Scientist: The target is hydrogenase maturation factor HypA from the PVC group: MHEASIMQNVFDLACDRMRAESATRIVRVRLRVGALAGVVPEALAFAFEAMRAGTPAALAEIEFERVPARLVCRACQREFEPDGFPDACPCCGSWNVDVRHGHELDLVLVEFARED

The starting nanobody, numbered sequentially along its chain, is: EVQLQASGGGFVQPGGSLRLSCAASGYTFSIYIMGWFRQAPGKEREFVSAISIGGGGATYYADSVKGRFTISRDNSKNTVYLQMNSLRAEDTATYYCAPLKPGGYVYNPDDYDYWGQGTQVTVSS

Co-folded model of the target and the binder:
């Protein structure tokens, strides 16, 4: 399952950061998820819940930052958020666009505890 | 207007190979995830494969086709491909391609749009 592979990488990165900080337990994880990434927070949360037992993150909470798609028209340089699908530039009608935001899938925060 | 034209289907014996193509027009192909789905008569449309456009070009496969099918894309030709090897009778279906809507889930056919006519693949012994 693609979400399980994503989440395994998240646990690996979080554990690496935990060890680097000499911590023993992960208490919170935050992921940034772009609208064009093809994954949804609900599916990632399900994978996290299914996989966290027996790890340093067994009691951790997971949070999501959703990033809307932001496009830049190459013809007129205007930034816009897609209103429909597919979107042309609302100013000039061009289909020639770049993605400013929307492809994100990042681990942006890991919080630790150092108890016992 | 947005158009998706799938082609490359045909009749093939079990164990054979086909290469499907999907030519896209009327939108910025290069910024959207593209997916392949299939539908046999009397069955629901099911996920086959998808390909992302971000760095690394992540690929997605249904368990039933993993290791046998390979998805690829050529952004200069606005085309996505599906190389199908080791075909089986259960691969018989009409194959469709479509782009994923923003905010959509790669495995959910309801999050894709602009379905074309598809191309028929028939694997018969």
């Amino acid at each position: 399952m693609h979400e399980a592979s994503i989440m395994q990488n998240v646990f690996d990165l979080a554990c690496d950061r935990m060890r680097a900080e000499s911590a023993t337990r992960i208490v919170r994880v935050r992921l940034r998820v772009g609208a064009l990434a093809g994954v949804v927070p609900e599916a990632l949360a399900f994978a996290f819940e299914a996989m966290r037992a027996g790890t340093p993150a067994a009691l951790a909470e997971i949070e999501f930052e959703r990033v809307p798609a932001r496009l830049v028209c190459r013809a007129c340089q205007r930034e816009f958020e897609p209103d429909g699908f597919p979107d042309a530039c609302p100013c000039c009608g061009s289909w020639n666009v770049d993605v400013r935001h929307g492809h994100e899938l990042d681990l942006v925060l890991v919080e630790f505890a150092r108890e016992d | 207007e947005v158009q998706l034209q799938a082609s490359g289907g045909g009749f093939v014996q079990p164990g054979g190979s086909l290469r499907l193509s999907c030519a896209a027009s009327g939108y910025t192909f290069s910024i959207y995830i593209m997916g392949w789905f299939r539908q046999a008569p009397g069955k629901e449309r099911e996920f086959v494969s998808a390909i992302s456009i971000g760095g690394g070009g992540a690929t997605y496969y249904a368990d039933s086709v993993k290791g046998r099918f390979t998805i690829s894309r050529d952004n200069s030709k606005n085309t996505v491909y599906l190389q199908m090897n080791s075909l089986r009778a259960e691969d018989t279906a009409t194959y469709y391609c479509a782009p994923l809507k923003p905010g959509g889930y790669v495995y959910n056919p309801d999050d894709y749009d602009y379905w074309g006519q598809g191309t028929q693949v028939t694997v018969s012994s």

Colleague: All structures and binding outcomes here are computer predictions, not measurements.

Scientist: The first step is G104L in the binder's CDR3, where glycine just grazes target A35, G38, V39 and V40. What happens?

Colleague: It is predicted to weaken binding greatly, and no reliable pose emerges. Glycine probably lets the loop lie against the target where a leucine side chain has no room.

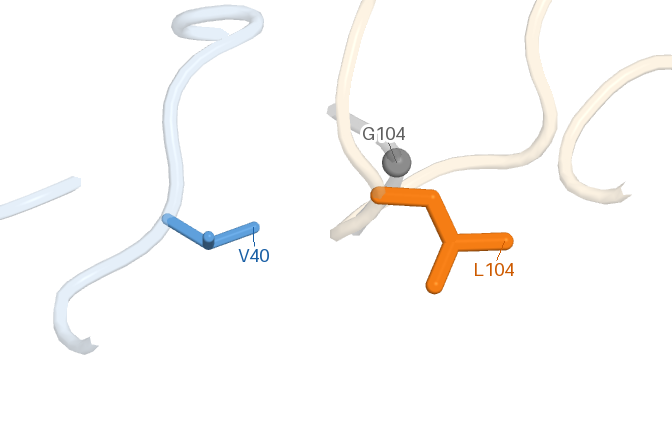
G104L beside target V40, with the old residue gray, the new one orange and the target blue. Each close-up shows one of several predicted models, with close polar atoms joined by dashes; the description keeps to bonds found in a majority of the models.

Scientist: And T28Y in CDR1? The threonine hydrogen-bonds to the backbone of target W95 and rests against V97.

Colleague: Predicted affinity is about the same, so the starting design remains our template. Tyrosine instead contacts and hydrogen-bonds to target R74, apparently an even trade.

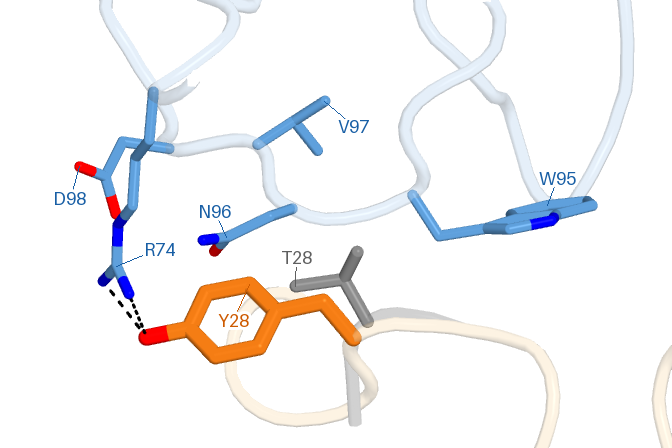
T28Y with target R74, W95 and V97.

Scientist: Next come I53L, G103N and D113A together. Binder I53 touches target H103, G103 makes a backbone-to-backbone hydrogen bond with target A35, and D113 touches target F85.

Colleague: The combination is expected to enhance affinity and becomes the template. L53 and A113 keep the same partners. N103 retains the backbone bond, lies against target A35 and R66, and hydrogen-bonds to R66. Binder T28 shifts its bond to the backbone of target D87 and leans on W95. The asparagine's amide suits an arginine partner and may explain the gain, but no replacement is isolated.

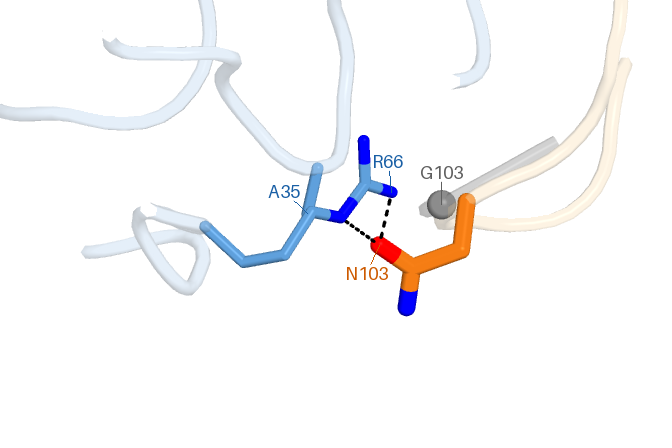
G103N with target A35 and R66.

Scientist: What about I33R in CDR1? The isoleucine only brushes target L36, A37 and G38.

Colleague: Predicted affinity is far lower, with no dependable pose. That stretch of target loop is nonpolar, so a long, charged side chain is probably hard to accommodate.

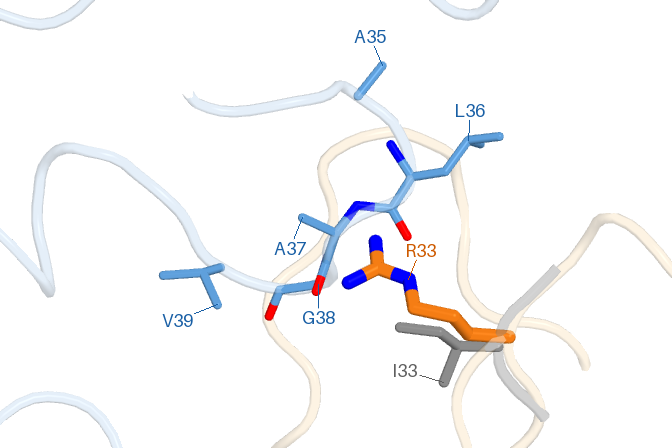
I33R laid onto the earlier design's pose, near target L36, A37 and G38.

Scientist: L100F changes a CDR3 leucine that has only marginal contact with target G38.

Colleague: It is predicted to be very damaging, and the binder cannot be placed confidently. The rigid ring may crowd the target backbone or distort CDR3. Light contact need not mean spare room.

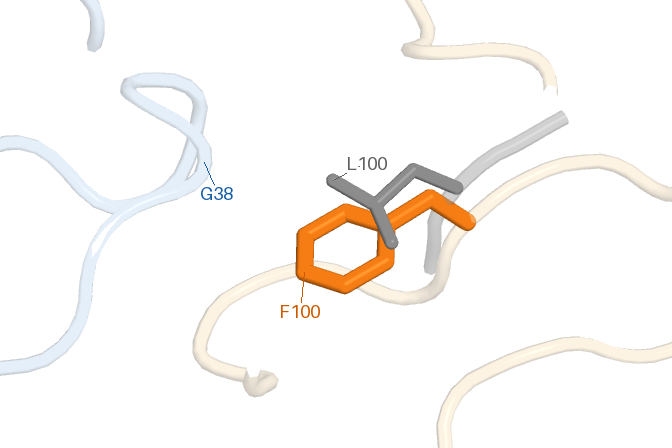
L100F beside target G38.

Scientist: How does T28N fare? In this template, threonine bonds to the backbone of target D87 and touches W95 and V97.

Colleague: It comes out level in the prediction and is not kept. Asparagine bonds to the backbone of target W95 but loses the packing, while binder Y32 gains contact with target D87. These shifts may cancel out.

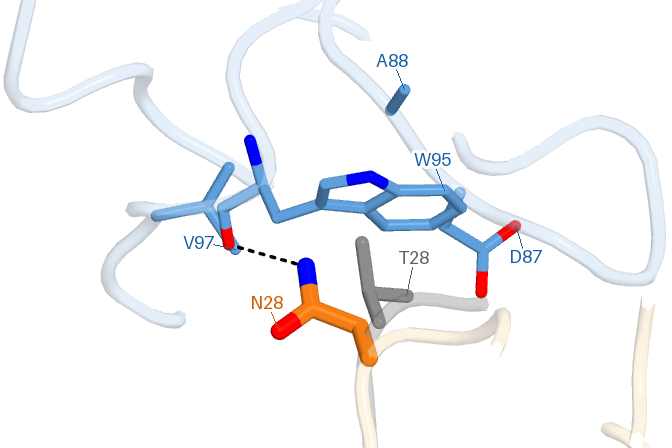
T28N with target D87, W95 and V97.

Scientist: And Y114L in CDR3? The tyrosine sits against target F85 and hydrogen-bonds to its backbone.

Colleague: It is predicted to be tolerated, without gain, so the template stays. Leucine loses the bond but touches target F85 and P86, and CDR1 contacts rearrange. Nonpolar contact seems sufficient here.

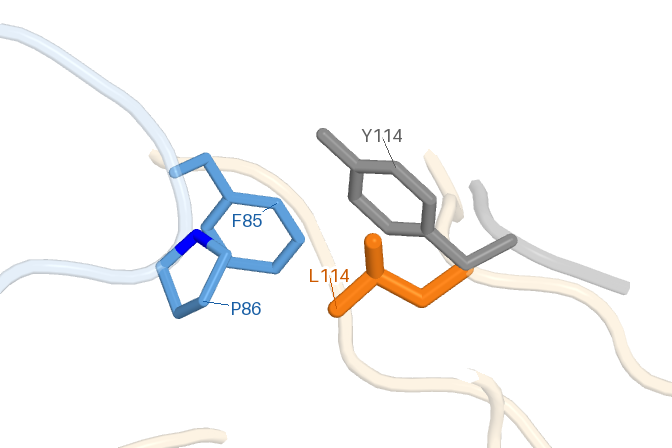
Y114L with target F85 and P86.

Scientist: Y105L makes the same replacement elsewhere in CDR3. This tyrosine hydrogen-bonds to target E3 and lies against E3, V40 and A43.

Colleague: It is expected to reduce affinity sharply, leaving no trustworthy pose. Leucine has neither the broad ring nor the hydroxyl that can reach a glutamate, and this site probably favors that combination.

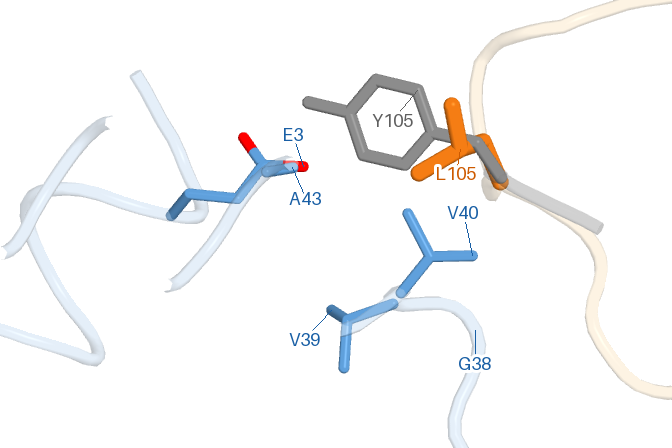
Y105L with target E3, V40 and A43.

Scientist: What of A58G, V106L and N108D together? Binder A58 and N108 have no consistent target contact. V106 touches target G38, and their backbones hydrogen-bond.

Colleague: Predicted affinity is essentially unchanged, and none is carried forward. L106 keeps both interactions, plausibly because a backbone bond needs no particular side chain. G58 and D108 find no lasting partner, and binder T28 loses its bond to target D87.

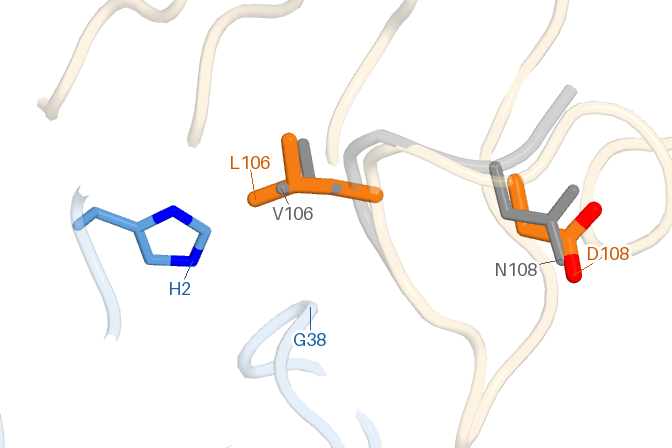
V106L and N108D with target H2 and G38.

Scientist: Y27F removes the hydroxyl from a CDR1 ring that contacts target F85 and P86.

Colleague: The prediction is a tie, so tyrosine stays. Phenylalanine keeps only the P86 contact, and the hydroxyl appears to contribute little.

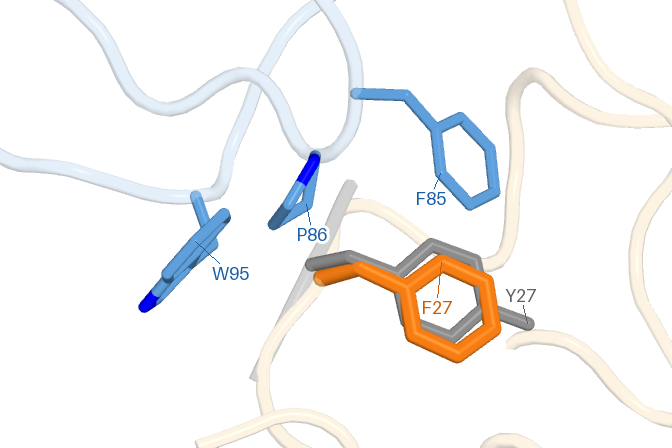
Y27F with target F85, P86 and W95.

Scientist: Now T28W, Y105L and V106D. On the target, the threonine engages D87, W95 and V97, the tyrosine E3, V40 and A43, and the valine G38.

Colleague: This step comes out far behind in the prediction. W28 has no stable contact. L105 touches target V39 and V40 but loses E3, which binder Y107 picks up. D106 keeps the backbone bond and adds a hydrogen bond to target H2. Given its effect alone, Y105L could account for the drop.

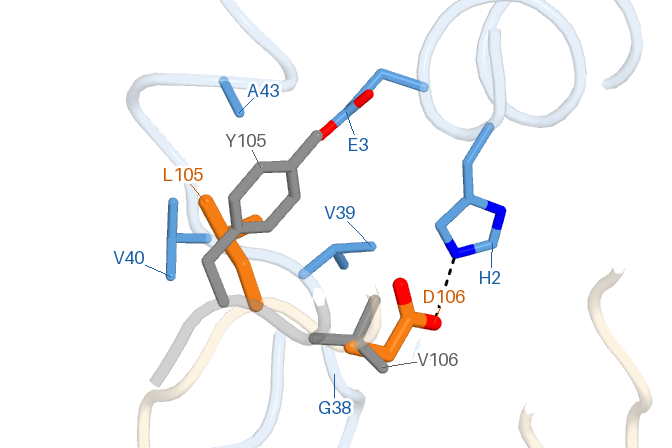
Y105L and V106D with target H2, E3, G38, V39 and V40.

Scientist: What does L53W do in CDR2, where leucine rests on target H103?

Colleague: It is predicted to strengthen binding and joins the template. Tryptophan touches target A37 as well as H103, and hydrogen-bonds to the histidine. The backbone of binder I31 also bonds to that histidine, and T28 regains its bond to the backbone of target W95. The indole probably helps by offering both a wider surface and a hydrogen-bond donor.

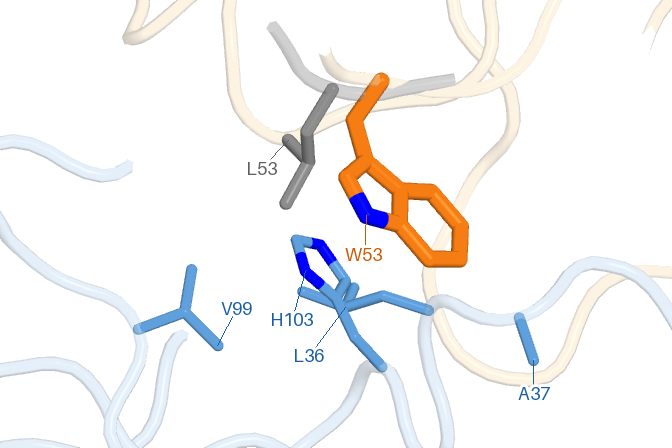
L53W with target A37 and H103.

Scientist: Next are Y27D, G104R and Y107F. Binder Y27 now touches target F85, G104 skims the target loop around G38, and Y107 contacts target H2.

Colleague: Predicted affinity is much lower. D27 forms a salt bridge with target R74 and touches N96, F107 keeps its partner, and R104 merely grazes target G38, V39 and V40. Losing the glycine is a likely cause, as with G104L, although losing the ring at 27 may also matter.

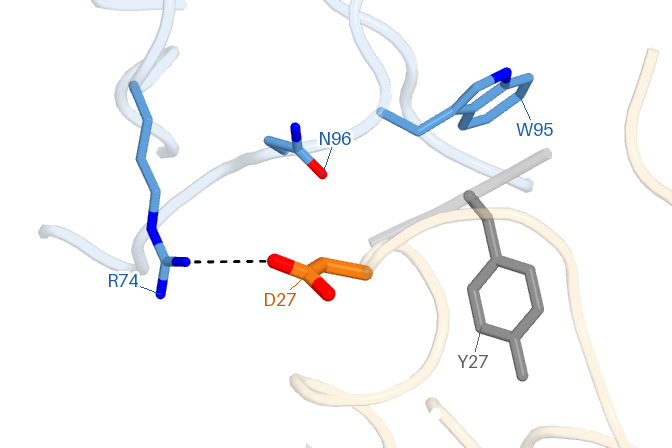
Y27D with target R74, W95 and N96, the old binder laid onto the new pose.

Scientist: And P99T? This CDR3 proline lies against target F85.

Colleague: It is predicted to be tolerated but no better, so proline stays. Threonine makes the same contact, suggesting that the proline ring is dispensable.

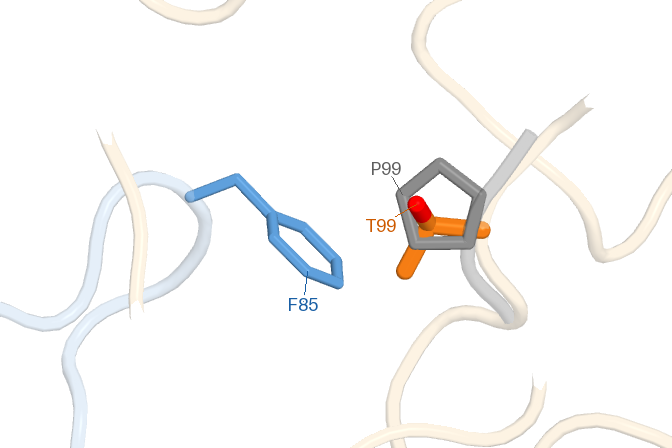
P99T beside target F85.

Scientist: Consider T28W, Y32G and I33P, all in CDR1. T28 bonds to target D87 and W95 and touches V97. Y32 contacts target L36, F85 and D87, bonding to the aspartate. I33 brushes target L36 through G38.

Colleague: Together they are expected to reduce affinity severely, with no credible pose. Glycine removes a ring spanning two target loops, and proline may bend CDR1, but the three effects cannot be separated.

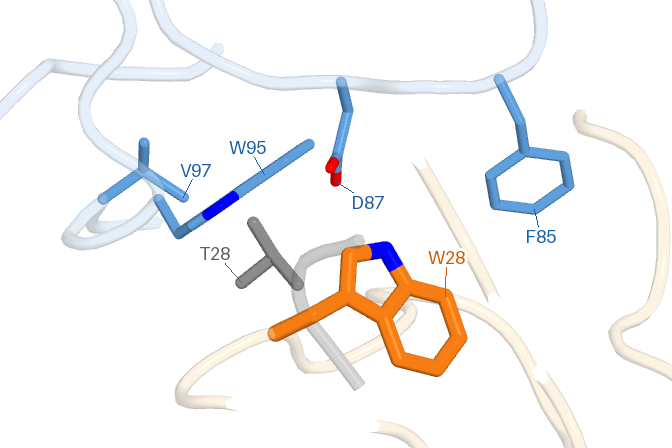
T28W laid onto the earlier design's pose, near target D87, W95 and V97.

Scientist: What about Y27S, I33N and Y107I? Binder Y27 touches target F85, I33 grazes target L36 through G38, and Y107 rests on target H2.

Colleague: The set comes out behind in the prediction. S27 touches target W95 and N33 bonds to the backbone of target L36, but I107 loses contact. Binder W53 also loses target A37 and its bond to H103, and T28 its bond to target W95. Those losses probably outweigh the gains, though no single replacement can be blamed.

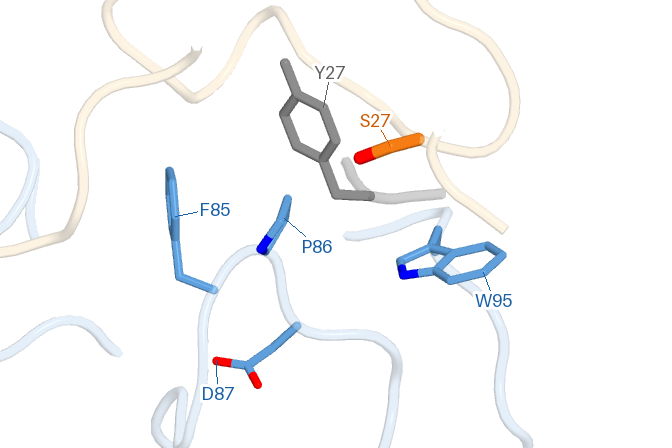
Y27S with target F85, P86 and W95.

Scientist: Which design is best overall?

Colleague: The one carrying I53W, G103N and D113A. Its predicted affinity is far higher than the starting design's, with moderate confidence in the modelled interface: EVQLQASGGGFVQPGGSLRLSCAASGYTFSIYIMGWFRQAPGKEREFVSAISWGGGGATYYADSVKGRFTISRDNSKNTVYLQMNSLRAEDTATYYCAPLKPNGYVYNPDDYAYWGQGTQVTVSS

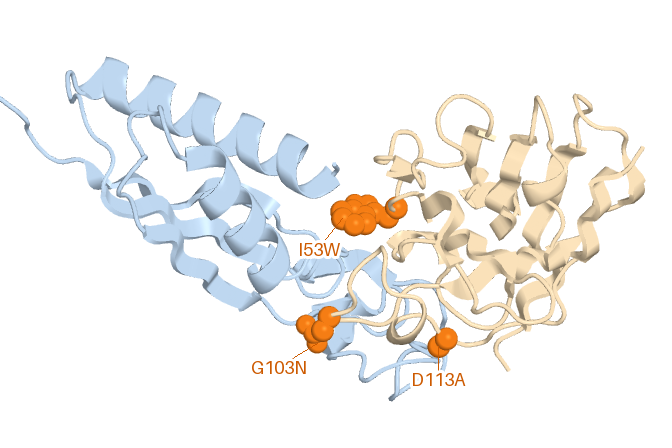
The final complex, with the target pale blue, the binder pale orange and side chains changed from the start as orange spheres.

Scientist: So what does this target want from a binder?

Colleague: The predictions favor a CDR3 lying close along the target, with binder 103 and 106 bonded backbone to backbone with target A35 and G38. Between them, they favor glycine at 104 and a tyrosine at 105 that reaches target E3. Tryptophan suits binder 53, against target A37 and H103. Asparagine at 103 reaches target R66, though its benefit is seen only in combination. Binder Y32 and Y107 look worth keeping, also on evidence from combined replacements.

There is latitude at binder 28 for tyrosine or asparagine, and around target F85 and P86, where Y27F, P99T and Y114L are predicted to be neutral. The predictions disfavor leucine at 105 and larger side chains at binder 33, 100 and 104, where the fit near target G38 seems tight despite the light contact.